# Mutating an antibody Fv against a bacterial VOC family protein

A glutamate on a loop just beyond a helix marked the site at which an antibody Fv met its target, a bacterial VOC family protein. All complexes described here were modeled, and the binding outcomes were predicted from them rather than measured.

Target sequence: MHPSIDQQITFFYTQDGPKTWAFYEQVLELPLVLDQGGCRIYRVAGDAYVGFCERAGPRPTEGALFTIVTDEVDAWAENLKTLNVELTQQPQHNAEYKIYHFFAKDPNGYLIEFQKFDDPEWNRHT

Starting design: VH: EVQLVESGAEVKKPGASVKVSCKASGYTFTSHGMHWVRQAPGQRLEWMGWIGPLSGRTKYSQKFQDRVTITRDTSASTAYMELSSLRSEDTAIYYCARLNLFSVTTSDSSSDAVKAYWGQGTLVTVSS VL: QSALTQPASVSGSPGQSITISCTGTSSDIGRYNFVSWFQQHPGKAPKLMLYDVSKRPSGVSSRFSGSKSGNTASLTISGLQAEDEADYYCSSYDSDLKIVFGGGTKLTVL

Backbone model:
Amino acid sequence: MHPSIDQQITFFYTQDGPKTWAFYEQVLELPLVLDQGGCRIYRVAGDAYVGFCERAGPRPTEGALFTIVTDEVDAWAENLKTLNVELTQQPQHNAEYKIYHFFAKDPNGYLIEFQKFDDPEWNRHT
Amino acid sequence: EVQLVESGAEVKKPGASVKVSCKASGYTFTSHGMHWVRQAPGQRLEWMGWIGPLSGRTKYSQKFQDRVTITRDTSASTAYMELSSLRSEDTAIYYCARLNLFSVTTSDSSSDAVKAYWGQGTLVTVSS
Amino acid sequence: QSALTQPASVSGSPGQSITISCTGTSSDIGRYNFVSWFQQHPGKAPKLMLYDVSKRPSGVSSRFSGSKSGNTASLTISGLQAEDEADYYCSSYDSDLKIVFGGGTKLTVL
Repeated sequence: MHPSIDQQITFFYTQDGPKTWAFYEQVLELPLVLDQGGCRIYRVAGDAYVGFCERAGPRPTEGALFTIVTDEVDAWAENLKTLNVELTQQPQHNAEYKIYHFFAKDPNGYLIEFQKFDDPEWNRHT
Repeated sequence: EVQLVESGAEVKKPGASVKVSCKASGYTFTSHGMHWVRQAPGQRLEWMGWIGPLSGRTKYSQKFQDRVTITRDTSASTAYMELSSLRSEDTAIYYCARLNLFSVTTSDSSSDAVKAYWGQGTLVTVSS
Repeated sequence: QSALTQPASVSGSPGQSITISCTGTSSDIGRYNFVSWFQQHPGKAPKLMLYDVSKRPSGVSSRFSGSKSGNTASLTISGLQAEDEADYYCSSYDSDLKIVFGGGTKLTVL
């Protein structure tokens, strides 16, 4: 038996906390659950959380992908486009991974994926 | 063309409530939030609150949070602001506004789009 | 929720430059670069002149410029014209991402 895991949070660093926090709170409208002054933590869904913390100096944005799973992929894409959020990929199917998805960028350049699974193996767990 | 059309002027007695409507057209209503701002005669602009376009969550000014309720009807593309327990000092013009007051992209490309749209204003007069 | 401080009035002659200040705190103007400026003529709804401290929306003359230092934002109008006579309001977001307006400045063109 391994020790228990109660929750998980993914943290990202930003050089511009105010702009990042405004994006997640007002554009994505994620609930703010904890403000630590230099960090803010948002609830994404259920017990899934993401946080953004201020750090000085440049940060690489490559190699990390923040994925939001939703049935409303097209609705998210249209809302974000109307708000001038940059989409680096339009909604499309990927048959290899059995998903329907698009990519957007946050104010830091982090990729955010909005995705629906078409794979029965995933849907069995939800 | 984006338009915000508010309901007509109202005269109310102290202690009553008023509900101002704001009909939006020319854009996808659920893509932008709605702010409410008032201005008493000869006075400054006062922010009253905001309703989020996706969640329908509200934020209220501390001054008004006990008396203001902001709602919306997405099927009618209409936002509402209700102010209760009216006093004479609530006599003002009430505006709805769609405001996009900060950039959301990493790119430096400027938008040629208009960033703010205001209703024509609704005069609410509170008198005994 | 605190109000932003503006001078009650400023005046200038046609062709001159004038500057209107907007002072907040370290939790609004000093924290965020979300300063906006609105122009309001009598009987009209406000018009957005600047956002993000210094960015002009489409259709706003380059005679309008903005800057910020510490807790104070500034609107500068160069080449003053008679139609610039109006009330000017600054705004910012506070730490709860609520909008706070300044008290307004009446600009008179003499």

HC and LC denote the binder's heavy and light chains. Numbering runs sequentially along each chain and follows no antibody scheme.

In the starting model, CDR-H2 lay against that glutamate, target E29. CDR-H1 met the helix carrying target N79, T82 and L83, while CDR-H3 reached target A22, N84, V85 and P107. CDR-L1 and CDR-L3 lay along the helix containing target P18 and Q26. Each step mutated the baseline, the best design up to that point, and was compared with it.

## Step 1: LC Y32L

Grafting LC Y32L onto the starting design improved its predicted grip on the target. This CDR-L1 position packed against target P18 as either tyrosine or leucine, so the contact did not require an aromatic ring. A compact aliphatic side chain may suit the nonpolar proline better.

Elsewhere, HC W50 gained contact with target Q26, but HC P53 and L54 drew back from target E29, and LC D96 approached the similarly charged target D35. These mixed changes did not clearly explain the gain. LC Y32L entered the baseline.

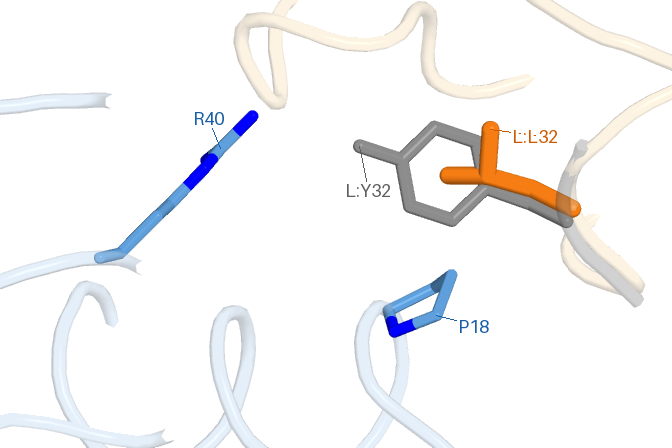
LC Y32L beside target P18 and R40, with the old side chain in gray, the new one in orange and target residues in blue. Dashes in these pictures mark polar contacts in a single prediction; the text counts only contacts that most of the models share.

## Step 2: HC P53V

The next mutation, HC P53V, was predicted to worsen binding greatly. The CDR-H2 proline had only grazed target E29, and the valine variant could not be placed on the target with confidence. Valine branches close to the backbone and may have crowded the loop or distorted its turn. The baseline was retained.

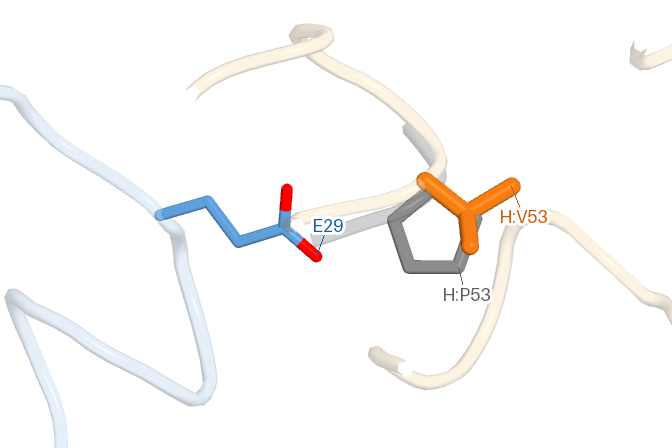
HC P53V near target E29, with the variant laid onto the earlier design's pose.

## Step 3: HC G56D

Introducing HC G56D lowered the binder's predicted affinity. The glycine, also in CDR-H2, had made only marginal contact with target E29, and the variant had no reliable pose. Aspartate both restricts the backbone and adds negative charge to a loop facing a glutamate, and either effect could have been responsible. Glycine was kept.

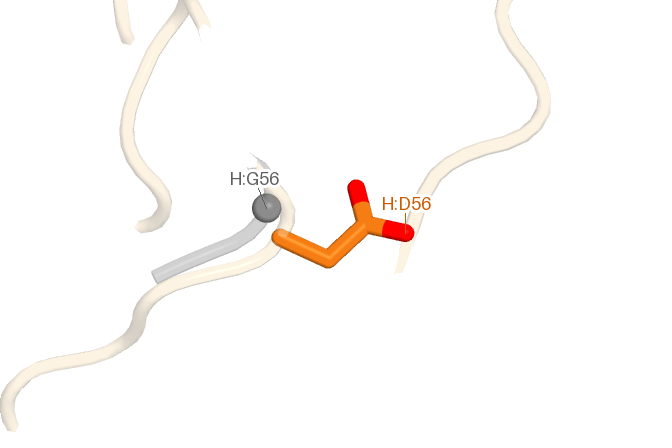
HC G56D, with no target residue close enough to be drawn.

## Step 4: HC S55K and HC T106Y

In the double mutant HC S55K/T106Y, predicted binding was diminished. HC S55 had packed against target E29 and hydrogen-bonded to it through both backbone and side chain. Lysine kept only the backbone bond and formed no salt bridge, despite its complementary charge. In CDR-H3, HC T106 had lacked a steady contact in the baseline, whereas tyrosine packed against target K105, N108 and G109.

HC P53 and L54 also recovered contacts with the target, and LC D96 moved away from target D35. The loss of the short serine's hydrogen bond may have outweighed these gains, although the two mutations were not tested separately. Neither was carried forward.

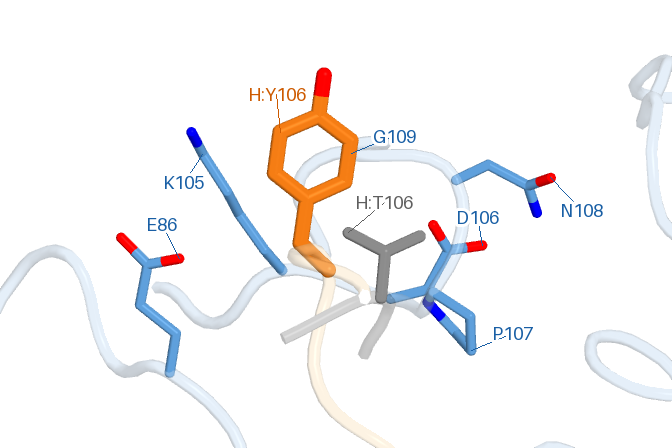
HC T106Y among target E86 and K105 through G109, with the old binder laid onto the new pose.

## Step 5: LC L97K

LC L97K rendered the binder far less potent than the baseline in the predictions. The CDR-L3 leucine had rested on target A22 and E25, with a backbone hydrogen bond to target Q26. With lysine, no dependable complex emerged. The nearby glutamate might have offered a charge partner, but the result suggested that nonpolar packing on this helix mattered more. Leucine stayed.

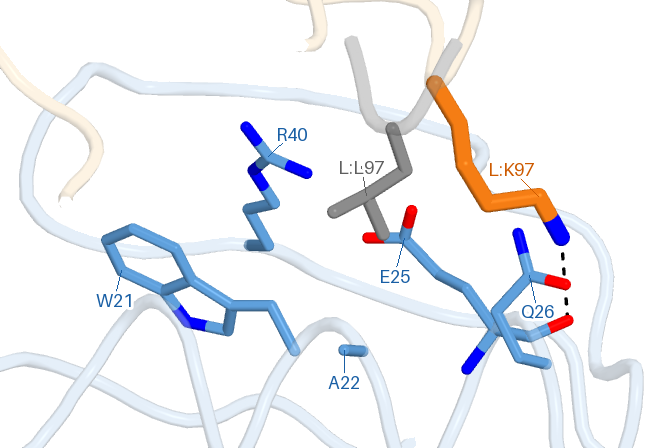
LC L97K beside target W21, A22, E25, Q26 and R40.

## Step 6: HC F102G

Grafting HC F102G onto the baseline sharply loosened its predicted grip. The CDR-H3 phenylalanine had covered target A22 and V27, two nonpolar helix residues, and the glycine variant's placement was uncertain. Removing the ring probably sacrificed hydrophobic burial and may also have made the long loop more mobile. The mutation was discarded.

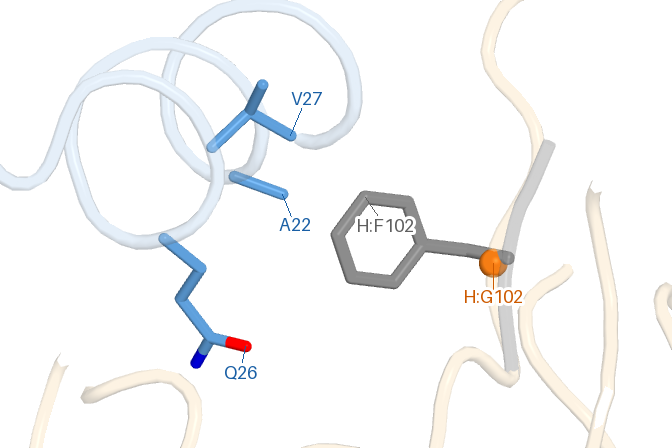
HC F102G near target A22, Q26 and V27, with the variant laid onto the earlier design's pose.

## Step 7: HC D112M

HC D112M left predicted binding about where it had been. Neither aspartate nor methionine made a lasting target contact from this part of CDR-H3, which probably explains why exchanging a charge for a nonpolar side chain mattered so little. The baseline was unchanged.

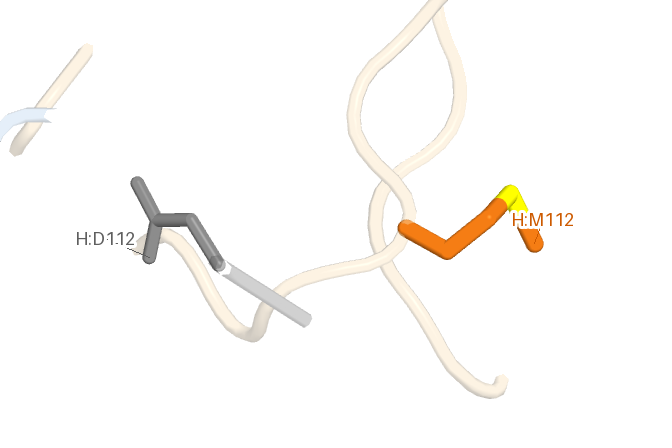
HC D112M, with the old binder laid onto the new pose and no target residue near enough to be drawn.

## Step 8: HC V104F and HC T105W

Introducing HC V104F and T105W together lowered predicted affinity substantially. In the baseline, HC V104 had fitted against target F23 and V85, and the backbone of HC T105 had hydrogen-bonded to target K19. The variant yielded no trustworthy pose. Two adjacent aromatics may have been too bulky for a stretch of CDR-H3 lying so close to the target, though either alone could have caused the loss. Both were dropped.

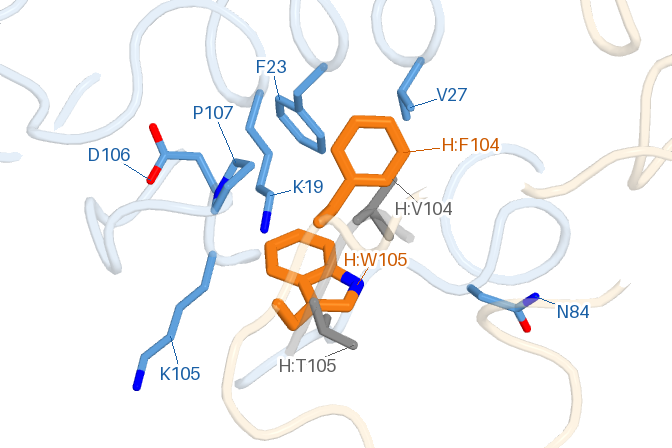
HC V104F and T105W among target K19, F23, V27, N84, K105, D106 and P107.

## Step 9: LC L97D

In mutant LC L97D, predicted binding was greatly diminished. Aspartate replaced the leucine that packed on target A22 and E25, and the complex could not be modeled confidently. Repulsion from target E25 may have contributed, but lysine had also fared badly here. The loss of a nonpolar side chain was the simpler explanation for both results, and leucine was again kept.

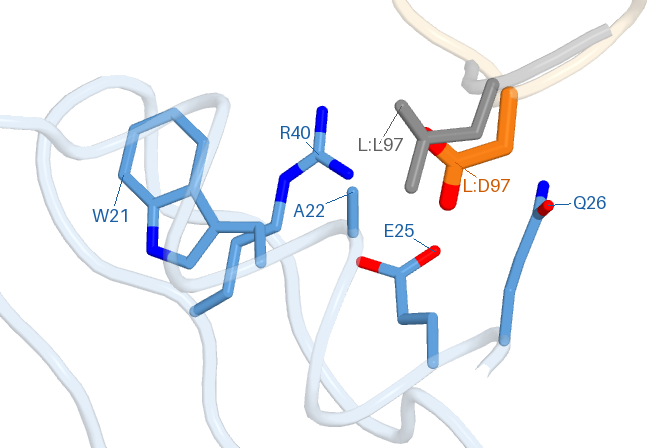
LC L97D near target W21, A22, E25, Q26 and R40, with the variant laid onto the earlier design's pose.

## Step 10: HC P53G

HC P53G made the binder far more potent than the baseline in the predictions. Where proline had merely brushed target E29, glycine formed a backbone hydrogen bond to it. The neighboring HC L54 regained its own backbone bond to target E29 and packed against both that residue and target N79, while HC W50 lost contact with target Q26.

Glycine supplies the backbone NH that proline lacks. Valine has that NH too, yet had weakened predicted binding, so glycine's small size or conformational freedom was probably also needed for CDR-H2 to close around the glutamate. HC P53G joined LC Y32L in the baseline.

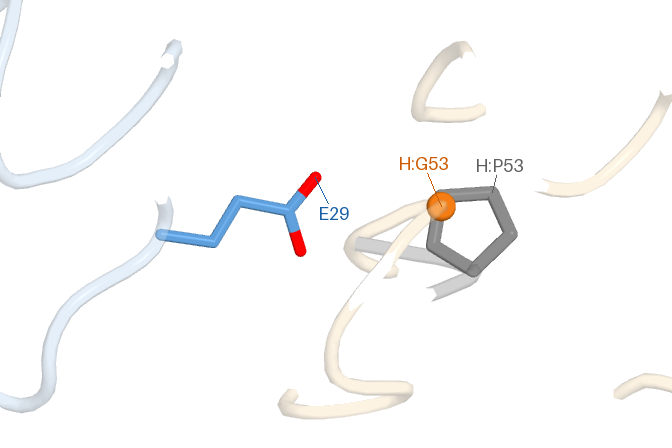
HC P53G beside target E29.

## Step 11: LC L32H and LC Y93T

Grafting LC L32H and Y93T onto the baseline improved its predicted grip. Histidine packed against target P18, as leucine and tyrosine had before it. In CDR-L3, LC Y93 had made only glancing contact with target Q26, and threonine made no consistent contact.

Elsewhere, HC R57 gained a hydrogen bond to the backbone of target L30, and LC K55 no longer sat near the positively charged target K19. A subtle reseating of the Fv may therefore have produced the benefit, which could not be assigned to either mutation alone. Both were carried forward.

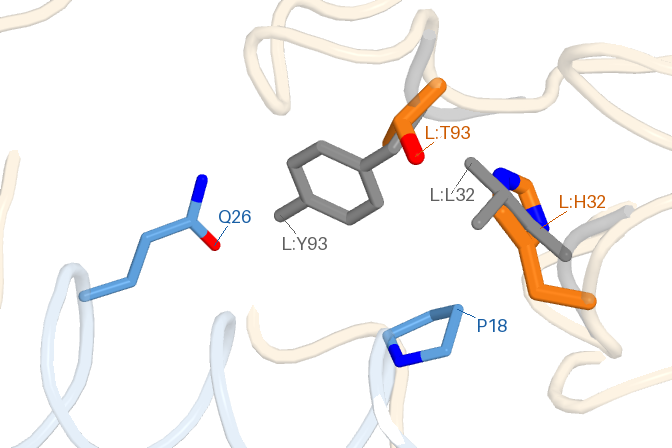
LC L32H and Y93T with target P18 and Q26.

## Step 12: HC L54Y

HC L54Y was predicted to worsen binding severely. Leucine had nestled among target L28, E29, W76 and N79, with its backbone bonded to E29. With tyrosine the pose shifted, and the residue instead hydrogen-bonded to target E78 and the backbone of target P91, also packing on that proline.

HC S31 lost its packing on target N79, HC R57 its bond to target L30, and HC F102 its contact with target V27. The ring was probably too large for the space leucine had filled. The baseline was retained.

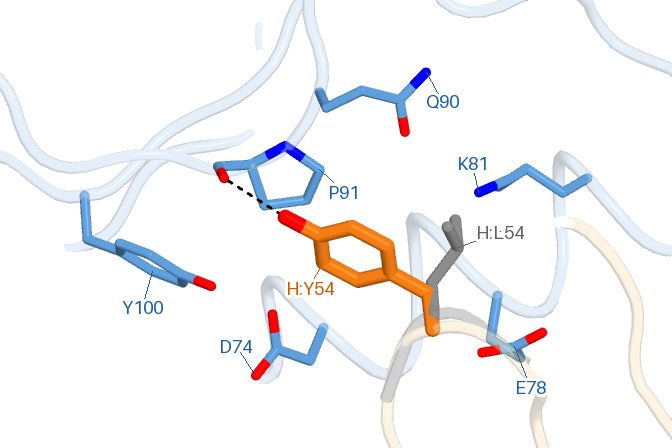
HC L54Y among target D74, E78, K81, Q90, P91 and Y100, with the old binder laid onto the new pose.

## Step 13: HC G33L

Introducing HC G33L greatly lowered predicted affinity. This CDR-H1 glycine had no stable target contact, and the leucine variant gave no credible pose, so direct contacts did not explain the result. A side chain here may have crowded neighboring binder loops. Glycine was kept.

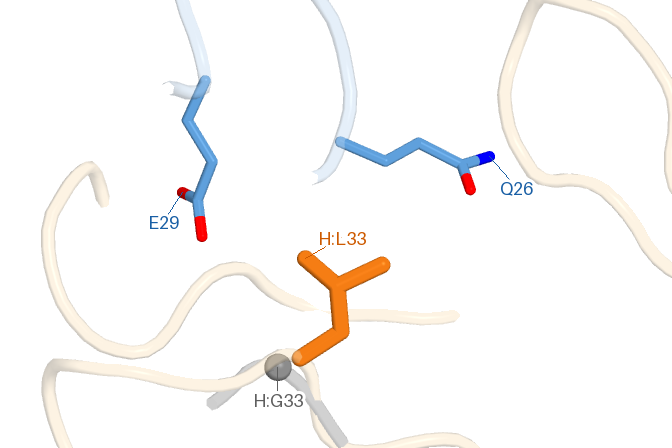
HC G33L near target Q26 and E29, with the variant laid onto the earlier design's pose.

## Step 14: HC L54F and HC R57L

In the double mutant HC L54F/R57L, predicted binding was strongly diminished. Phenylalanine left the leucine's site, packing on target D74 and P91 and forming a backbone bond to target E78. HC R57 had hydrogen-bonded to the backbone of target E29 and L30 and packed on target P31, whereas its replacement touched only target A75. HC S31 also lost packing on target N79, and LC L97 on target E25 and Q26.

The displacement resembled that seen with HC L54Y, suggesting again that an aromatic ring fitted poorly, although losing the arginine's hydrogen bonds may have contributed. Neither mutation was adopted.

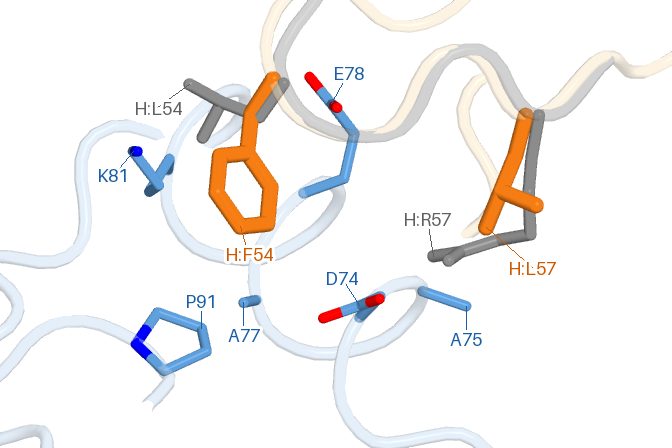
HC L54F and R57L among target D74, A75, A77, E78, K81 and P91, with the old binder laid onto the new pose.

## The resulting design

The best design was that of step 11, which differed from the start by HC P53G, LC Y32H and LC Y93T. Its interface was modeled with confidence, and its predicted binding was far better than that of the starting Fv.

Final design: VH: EVQLVESGAEVKKPGASVKVSCKASGYTFTSHGMHWVRQAPGQRLEWMGWIGGLSGRTKYSQKFQDRVTITRDTSASTAYMELSSLRSEDTAIYYCARLNLFSVTTSDSSSDAVKAYWGQGTLVTVSS VL: QSALTQPASVSGSPGQSITISCTGTSSDIGRHNFVSWFQQHPGKAPKLMLYDVSKRPSGVSSRFSGSKSGNTASLTISGLQAEDEADYYCSSTDSDLKIVFGGGTKLTVL

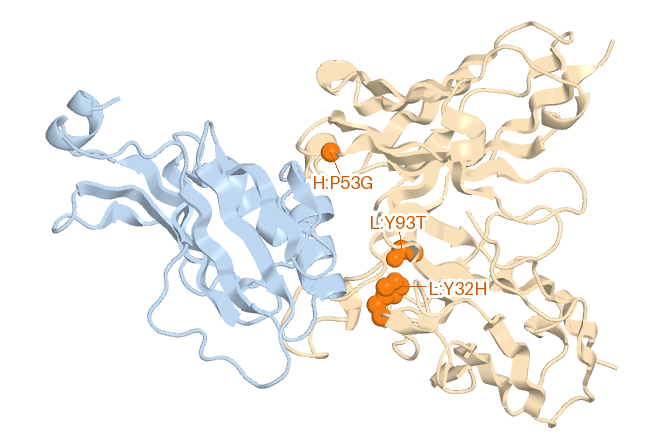
The whole final complex, with the target in pale blue, the binder in pale orange and side chains that differ from the start as orange spheres.

## What the predictions favored

The predictions favored a compact CDR-H2 that surrounded target E29 with hydrogen bonds. It had glycine at HC 53 and 56, leucine at HC 54 reaching target L28 and W76, serine at HC 55, and arginine at HC 57 bonding to the target backbone. The evidence for the serine and arginine came from contacts and paired mutations only.

Around target A22, the models favored nonpolar packing by HC F102 and LC L97, with the modestly sized HC V104 against target F23 and V85. Target P18 accepted several partners at LC 32. Histidine did best there, though it was tested only alongside LC Y93T.

The changes to avoid were charge at LC 97, aromatics at HC 54, paired aromatics at HC 104 and 105, loss of the ring at HC 102, and valine, aspartate or leucine at HC 53, 56 or 33, respectively. Overall, the predictions favored close backbone hydrogen bonding and well-fitted nonpolar side chains over added bulk or charge.